A tryptophan on a helix, with two phenylalanines and several glutamates nearby, marked the binding site on the target, the Mu-like prophage FluMu N-terminal domain-containing protein from Thalassospira. The binder was a nanobody, numbered here sequentially rather than by an antibody scheme. All structures and binding changes were computed from modelled interfaces, not measured.

Target: MATKKQSIVPTITLEGRDKKGERFVYLAGKSVEVLASEAKDLIDKKQAVAASDLEVSAQPSAPVVEPDPDIATVDQIFAVMENVAEEDFTADGRPKVEALEKLTGLEVTAKRRDAAWEKFVAAENAAGK

Starting nanobody: QVQLQESGGGLVQAGGSLRLSCAASGRSFHLYNMGWFRQAPGKEREFVAAVRGHGGSTYYADSVKGRFTISRDNAKNTVFLQMNSLKPEDTAVYYCAGYVATYLSSDPNEYAYWGKGTQVTVSS

Backbone model:
Amino acid sequence: MATKKQSIVPTITLEGRDKKGERFVYLAGKSVEVLASEAKDLIDKKQAVAASDLEVSAQPSAPVVEPDPDIATVDQIFAVMENVAEEDFTADGRPKVEALEKLTGLEVTAKRRDAAWEKFVAAENAAGK
Amino acid sequence: QVQLQESGGGLVQAGGSLRLSCAASGRSFHLYNMGWFRQAPGKEREFVAAVRGHGGSTYYADSVKGRFTISRDNAKNTVFLQMNSLKPEDTAVYYCAGYVATYLSSDPNEYAYWGKGTQVTVSS
């Protein structure tokens, strides 16, 4: 049987599209399973190492999910909250997503905007009495 | 973060008017909901009026509706309380206060920032 999978650990974050056109991201330092032919190609290009060649005995207690660099994290949004202009708030008193995208230079989801806003509100009120 | 300072208190006859001002210093005044509270001797601090940071919505205690008007000038970092038709029971120390939220509140425990207060005395 020719189609075996192999676990590899990329040395850099790899992204692209597979043969079906599906987007993939393989995070640096995180083990992934790929076709053995693909693994060999990546290892030959020094873009990954075979997982069996690593002396990594500790398993992470929880997976580390690397953020998408094109989408702002909650902390990145939080960092720019004080720079949002008065006219860039929604009617219900939250920063507009579009203003935060200009300030961070990244995509900002409404969910992460809300989380960052709650964090900012808590910090601002805690700094007072 | 803001620092607050009230002014405009004093002695006035019943039926008269006063205008209180609260100057805010610090950053991002437009984020803060602002309120006025008052405390007479031997009484709990009571809510008077509040104005939202965004949209300018206001809320008043029943005892002052129609007589008092809260307003703000974000360009000058100032909130005002116009007090008309003053009564002796309006005599108190008046405090300016602020906090950040998407909603107005009459609960003094929600307000993070407080001024030192200004005395208003209404004589009969």
């Amino acid at each position: 049987m020719a189609t075996k999978k192999q676990s590899i650990v990329p040395t850099i974050t790899l992204e692209g599209r597979d043969k079906k056109g599906e987007r993939f991201v393989y995070l640096a330092g995180k083990s992934v399973e790929v076709l053995a032919s693909e693994a060999k190609d990546l290892i030959d290009k020094k873009q990954a190492v075979a997982a069996s060649d690593l002396e990594v005995s500790a398993q992470p207690s929880a997976p580390v999910v690397e953020p998408d660099p094109d989408i702002a994290t909650v902390d990145q949004i939080f960092a720019v909250m004080e720079n949002v202009a008065e006219e860039d708030f929604t009617a219900d008193g939250r920063p507009k997503v579009e203003a935060l995208e200009k300030l961070t230079g990244l995509e900002v989801t409404a969910k992460r905007r809300d989380a960052a806003w709650e964090k900012f509100v808590a910090a601002e009120n805690a700094a007072g009495k | 973060q803001v620092q607050l300072q009230e002014s405009g208190g004093g002695l006035v006859q019943a039926g008269g008017s006063l205008r209180l001002s609260c100057a805010a210093s610090g950053r991002s005044f437009h984020l803060y909901n602002m309120g006025w509270f008052r405390q007479a001797p031997g009484k709990e601090r009571e809510f008077v009026a509040a104005v939202r940071g965004h949209g300018g919505s206001t809320y008043y205690a029943d005892s002052v509706k129609g007589r008092f008007t809260i307003s703000r000038d974000n360009a000058k970092n100032t909130v005002f309380l116009q007090m008309n038709s003053l009564k002796p029971e309006d005599t108190a120390v008046y405090y300016c206060a602020g906090y950040v939220a998407t909603y107005l509140s009459s609960d003094p425990n929600e307000y993070a920032y407080w001024g030192k207060g200004t005395q208003v005395t209404v004589s009969s």

Each variant was made from, and compared with, the best design so far, called the template.

## Variant 1: Position 113

Tyr113→Phe altered a CDR3 residue that hydrogen-bonded to the backbone of target Glu124 and Gly128 and lay against Ala127 and Gly128. It was predicted to diminish binding. The ring stayed in contact, but both bonds disappeared, as did one from nanobody Gln1 to target Glu124. The hydroxyl probably anchored the ring at the helix end.

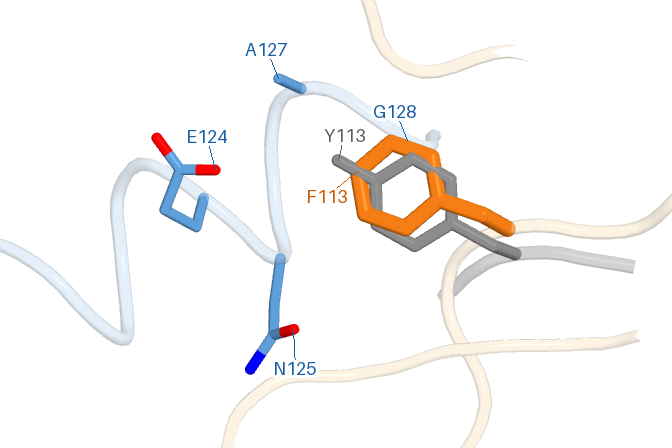
Tyr113→Phe beside target Glu124, Ala127 and Gly128, with the old side chain gray, the new one orange and target residues blue. These views use one predicted model apiece and draw its polar contacts as dashes; only those that persist from model to model count as bonds in the text.

## Variant 2: CDR1 and CDR2

In Leu31→Tyr + Tyr32→Trp + His54→Leu, the original leucine touched target Phe89, Trp117 and Phe120, the tyrosine hydrogen-bonded to Glu124, and the histidine met Phe89 and Gly93. The combination was computed to be unfavorable. Positions 31 and 54 kept their partners, but Trp32 merely rested on target Glu124, and nanobody Gln1 and Val100 lost contacts. The missing hydrogen bond may have contributed.

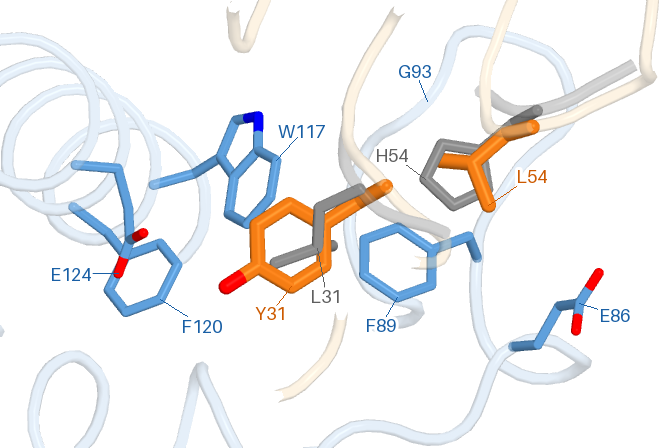
Leu31→Tyr and His54→Leu near target Phe89, Gly93, Trp117 and Phe120.

## Variant 3: Positions 32 and 52

Tyr32→Phe + Arg52→Lys changed two hydrogen-bond donors, directed at target Glu124 and the backbone of target Asp92, respectively. By the model, the variant was less likely to bind. Phe32 only grazed target Glu124, and Lys52 only grazed Ala91. Phenylalanine lacks a hydroxyl and lysine offers fewer donors than arginine, so either could have been responsible.

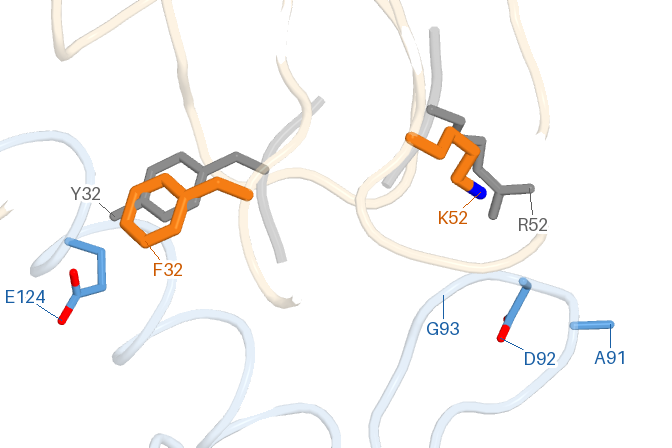
Arg52→Lys and Tyr32→Phe with target Ala91, Asp92 and Glu124.

## Variant 4: Three tyrosines

Tyr32→Phe + Tyr99→Phe + Tyr113→Ala replaced both tyrosines bonded to target Glu124 and a third, in CDR3, that brushed target Asn125. Binding was predicted to diminish. The nanobody could not be placed reliably, perhaps because two polar anchors had gone together.

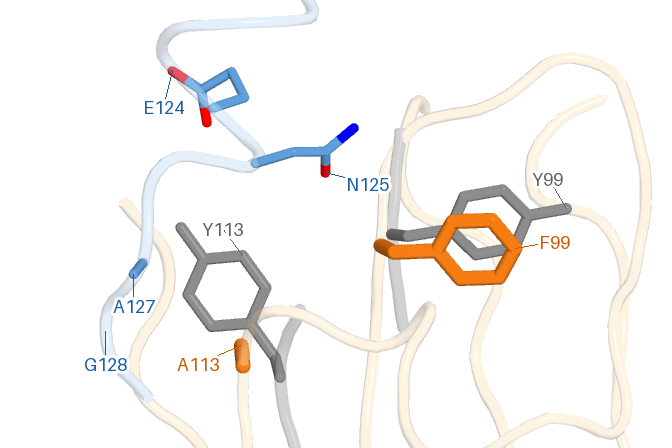
Tyr113→Ala and Tyr99→Phe near target Glu124, Asn125 and Gly128.

## Variant 5: Serine at 113

Tyr113→Ser shortened the side chain bonded to the backbone of target Glu124 and Gly128. This was computed to be unfavorable. Serine made only marginal contact with Gly128, suggesting that a hydroxyl needed the ring's reach to be useful.

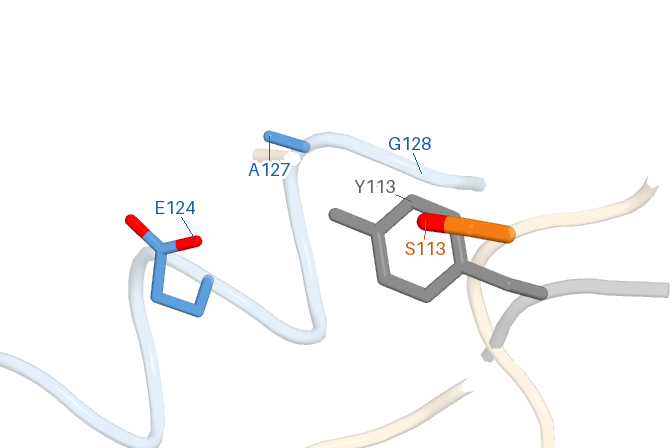
Tyr113→Ser with target Glu124, Ala127 and Gly128.

## Variant 6: Positions 31 and 100

Leu31→Phe + Val100→Thr changed two neighbors of target Trp117. The leucine also touched target Phe89 and Phe120, while the CDR3 valine met Glu124 and bonded through its backbone to Asn125. The pair was predicted to diminish binding. No dependable binding geometry emerged, leaving the two effects unresolved.

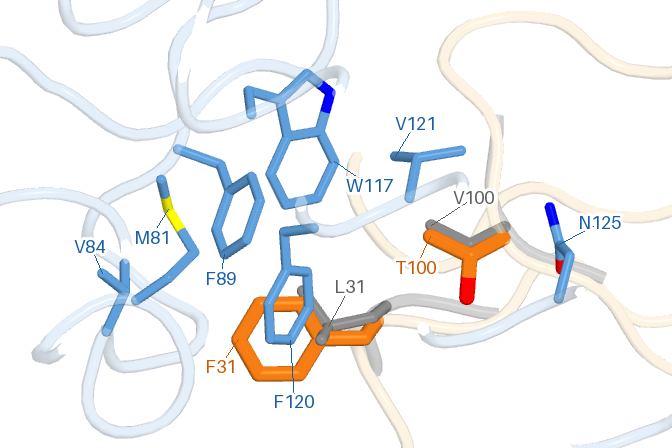
Leu31→Phe and Val100→Thr among target Phe89, Trp117, Phe120 and Val121.

## Variant 7: Position 99

Tyr99→Lys put a charge where the ring had skimmed target Asn125. Predicted binding was essentially unchanged, and the template was retained. Lysine was equally peripheral, which may explain the tolerance, although nanobody Thr102 gained a hydrogen bond to target Trp117.

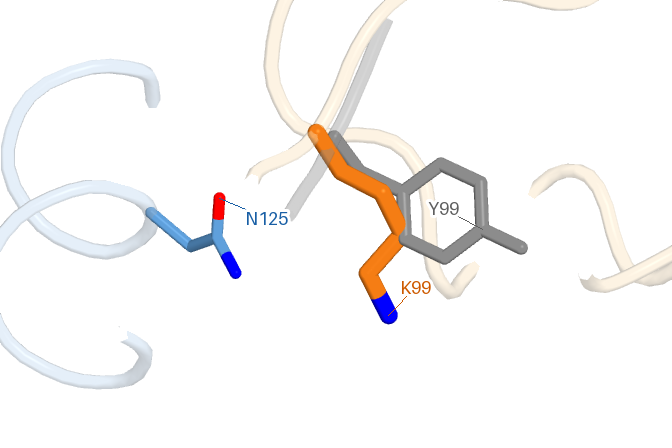
Tyr99→Lys beside target Asn125.

## Variant 8: Positions 28, 102 and 104

Ser28→Pro + Thr102→Asn + Leu104→Pro involved loosely engaged residues. Ser28 in CDR1 grazed target Glu82, Thr102 in CDR3 grazed target Asp92, Gly93, Arg94 and Trp117, and Leu104 had no stable partner. The set was predicted to boost binding and became the template.

Asn102 hydrogen-bonded to target Trp117, and nanobody Arg27 formed a salt bridge with target Glu124, while nanobody Gln1 and His30 lost contacts. The prolines added no firm contact but may have stiffened their loops. No single substitution could be credited.

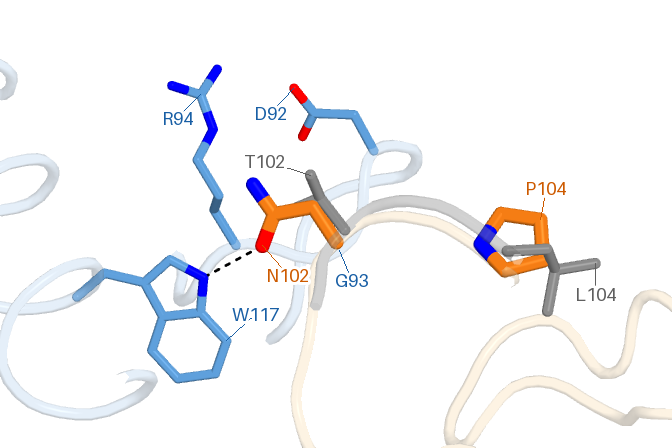
Thr102→Asn and Leu104→Pro with target Asp92, Gly93, Arg94 and Trp117.

## Variant 9: Positions 100 and 113

In Val100→Ser + Tyr113→Arg, the valine had nestled against target Trp117, Val121 and Glu124, and the tyrosine had bonded to the helix end. The model judged this variant far less likely to bind and gave it no reliable placement. Nonpolar packing and a well-positioned hydroxyl had probably both been sacrificed.

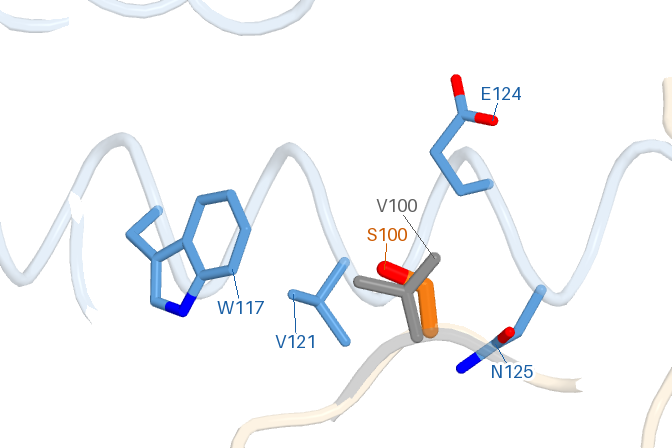
Val100→Ser near target Trp117, Val121, Glu124 and Asn125.

## Variant 10: Positions 32, 112 and 113

Tyr32→Glu + Ala112→Val + Tyr113→Phe replaced both tyrosines bonded to target Glu124 and enlarged a CDR3 alanine touching target Asn125. The result was computed to be strongly unfavorable, with the complex left uncertain. Besides the loss of two hydroxyls, repulsion between the new glutamate and target Glu124 was a plausible cause.

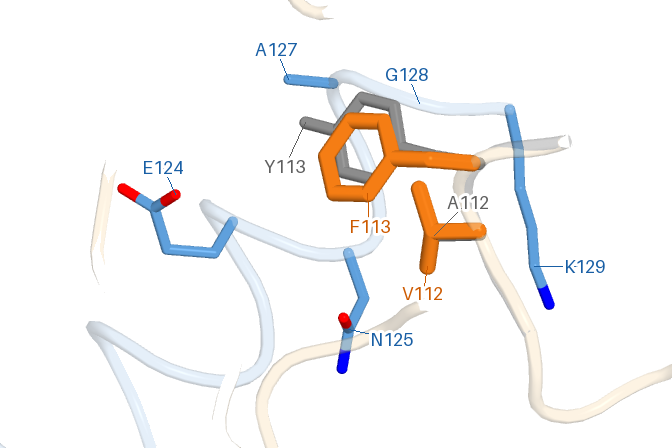
Tyr113→Phe and Ala112→Val, overlaid on the template's pose, near target Glu124, Asn125 and Gly128.

## Variant 11: Positions 30 and 113

His30→Ala + Tyr113→His altered two partners of the target backbone. His30 in CDR1 bonded to target Val84 and touched Ala85 and Glu86, while Tyr113 bonded to target Glu124 and Gly128. Predicted binding diminished sharply, and no trustworthy arrangement was found. Both replacements may have been too short to maintain those bonds.

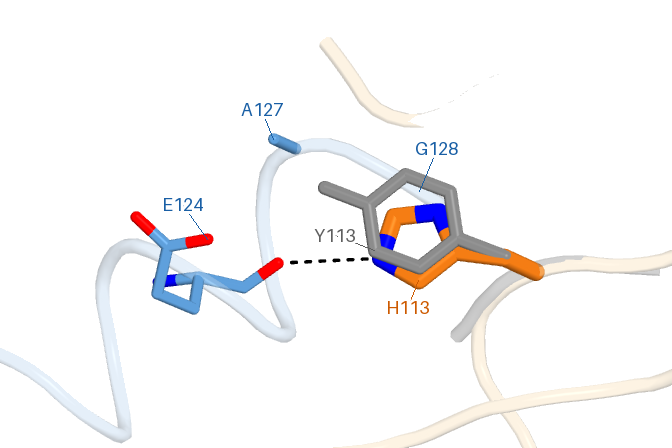
Tyr113→His beside target Glu124, Ala127 and Gly128.

## Variant 12: Positions 99 and 103

Tyr99→Phe + Tyr103→Leu changed one CDR3 tyrosine that brushed target Asn125 and another without lasting contact. The pair was computed to be favorable and was carried forward. Neither new residue engaged the target further, but nanobody Asn102 traded its bond to target Trp117 for packing and a backbone bond at Asp92. The contacts did not clearly explain the gain.

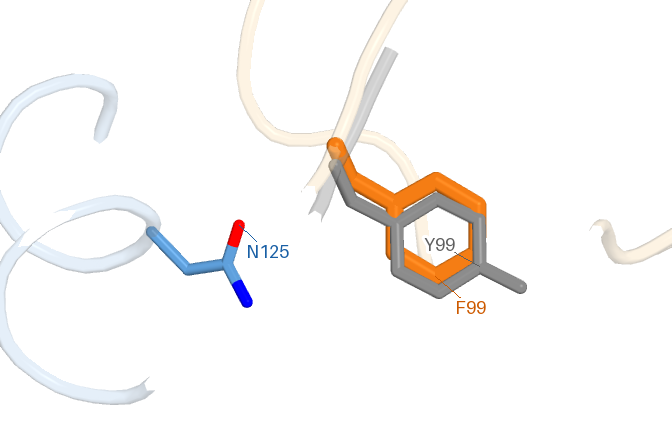
Tyr99→Phe next to target Asn125.

## Variant 13: Position 31

Leu31→Phe, now alone, enlarged a residue that in this template touched target Phe89 and Phe120. It was predicted to boost binding and joined the template. The ring kept those partners and also reached target Trp117 and Glu82, although nanobody Pro28 lost its packing against Glu82. Phenylalanine probably filled the aromatic patch better. Variant 6 might therefore have suffered from its polar Thr100, though its template also differed.

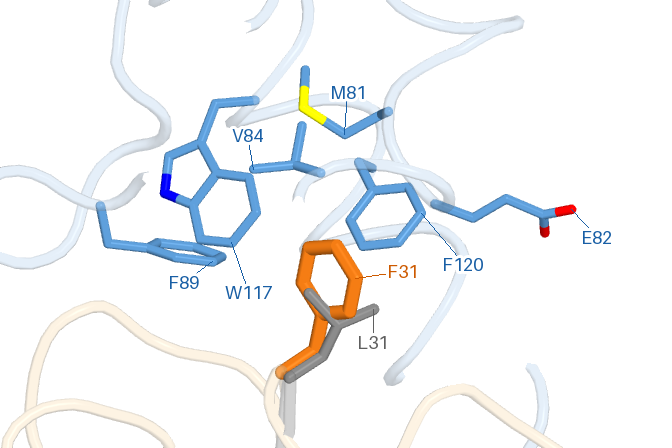
Leu31→Phe amid target Glu82, Phe89, Trp117 and Phe120.

## Variant 14: Position 27

Arg27→Phe replaced a CDR1 residue that by now formed salt bridges with target Glu82 and Glu124. By the model, binding became far less likely. The ring scarcely met Glu124, and a new bond from nanobody His30 to the target Glu86 backbone did not compensate. The two carboxylates apparently needed a positive partner.

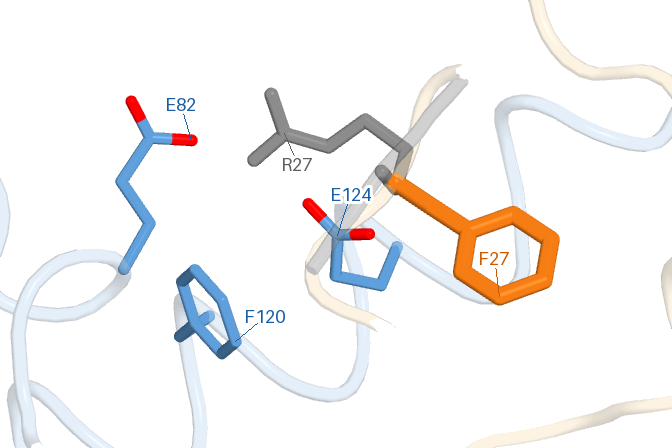
Arg27→Phe with target Glu82, Phe120 and Glu124.

## Variant 15: Positions 31, 99 and 110

Phe31→Leu + Phe99→Tyr + Glu110→Ile changed the ring in the target's aromatic patch, the ring grazing target Asn125, and a CDR3 glutamate with no consistent contact. This was predicted to diminish binding greatly. Leu31 fell short of target Trp117, while the other two positions stayed peripheral. Poorer filling of the patch likely contributed.

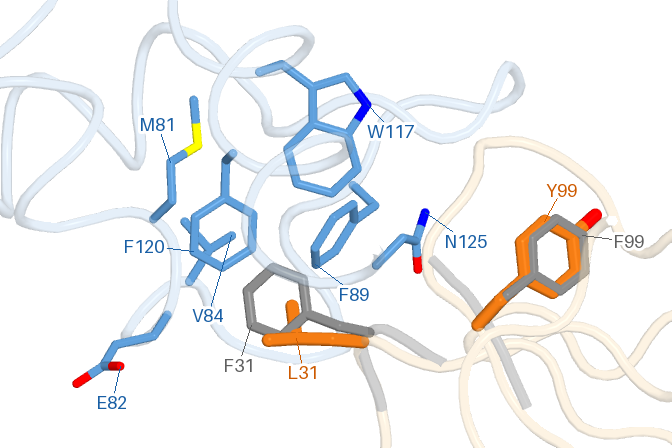
Phe31→Leu and Phe99→Tyr with target Phe89, Trp117, Phe120 and Asn125.

## Variant 16: Positions 30, 31 and 54

His30→Arg + Phe31→Leu + His54→Arg replaced three residues surrounding target Phe89, the first also bonded to the target Val84 backbone. The combination was computed to be highly unfavorable. Arg30 bonded to the backbone of target Glu82 and Val84 but lost its packing, Leu31 lost Glu82 and Trp117, and Arg54 exchanged Gly93 for Glu86. Nanobody Gly55 gained a hydrogen bond, whereas Arg52 and Asn74 each lost one. Close fit seemed to matter more here than added positive charge.

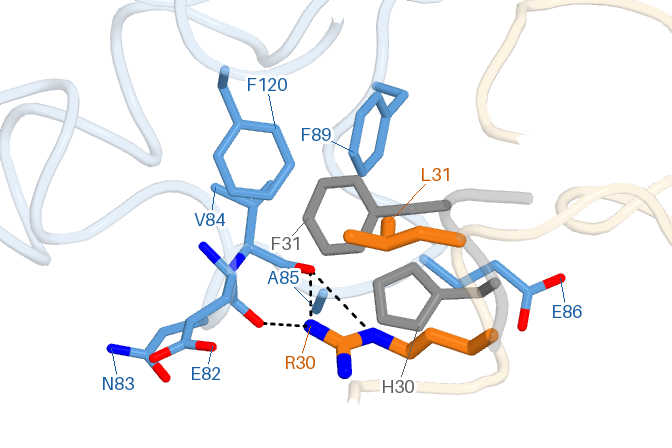
Phe31→Leu and His30→Arg near target Glu82, Val84, Phe89 and Phe120.

## Variant 17: Position 30

His30→Leu exchanged the imidazole that bonded to the target Val84 backbone and lay against Ala85, Glu86 and Phe89. Binding was predicted to diminish steeply. Leucine still touched Glu86 and Phe89 but lost Ala85 and the hydrogen bond, suggesting that this loop required both a donor and a snug fit.

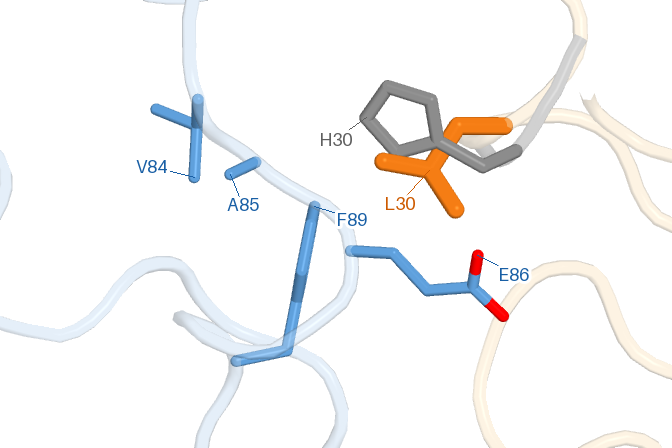
His30→Leu beside target Val84, Ala85, Glu86 and Phe89.

## What the predictions favored

Variant 13 was the best design, carrying Ser28→Pro + Leu31→Phe + Tyr99→Phe + Thr102→Asn + Tyr103→Leu + Leu104→Pro. Its interface was modelled with confidence, and it was computed to be far more likely to bind than the starting nanobody.

Final nanobody: QVQLQESGGGLVQAGGSLRLSCAASGRPFHFYNMGWFRQAPGKEREFVAAVRGHGGSTYYADSVKGRFTISRDNAKNTVFLQMNSLKPEDTAVYYCAGFVANLPSSDPNEYAYWGKGTQVTVSS

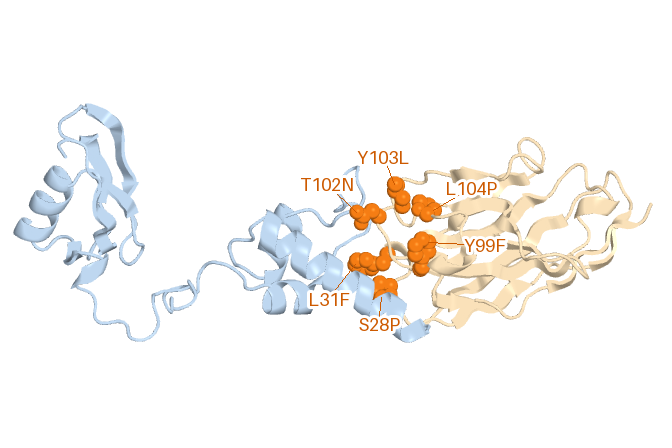
The final complex, with the target pale blue, the nanobody pale orange and side chains differing from the start as orange spheres.

Single substitutions gave the clearest guidance. The predictions favored phenylalanine at nanobody position 31, against target Phe89, Trp117 and Phe120, and arginine at 27, between target Glu82 and Glu124. They also favored histidine at 30 and tyrosine at 113, each combining packing with hydrogen bonds to the target backbone.

Combined substitutions gave weaker support for a hydroxyl-bearing ring at 32, facing target Glu124, and nonpolar valine at 100, against target Trp117 and Val121. The same held for arginine at 52 and asparagine at 102, which finally bonded to the target's Ala91 backbone and Trp117, respectively. Position 99 appeared tolerant. By the model, the changes to avoid were shrinking the aromatic residue at 31, removing the charge at 27, and stripping donors from the polar contacts around the aromatic patch.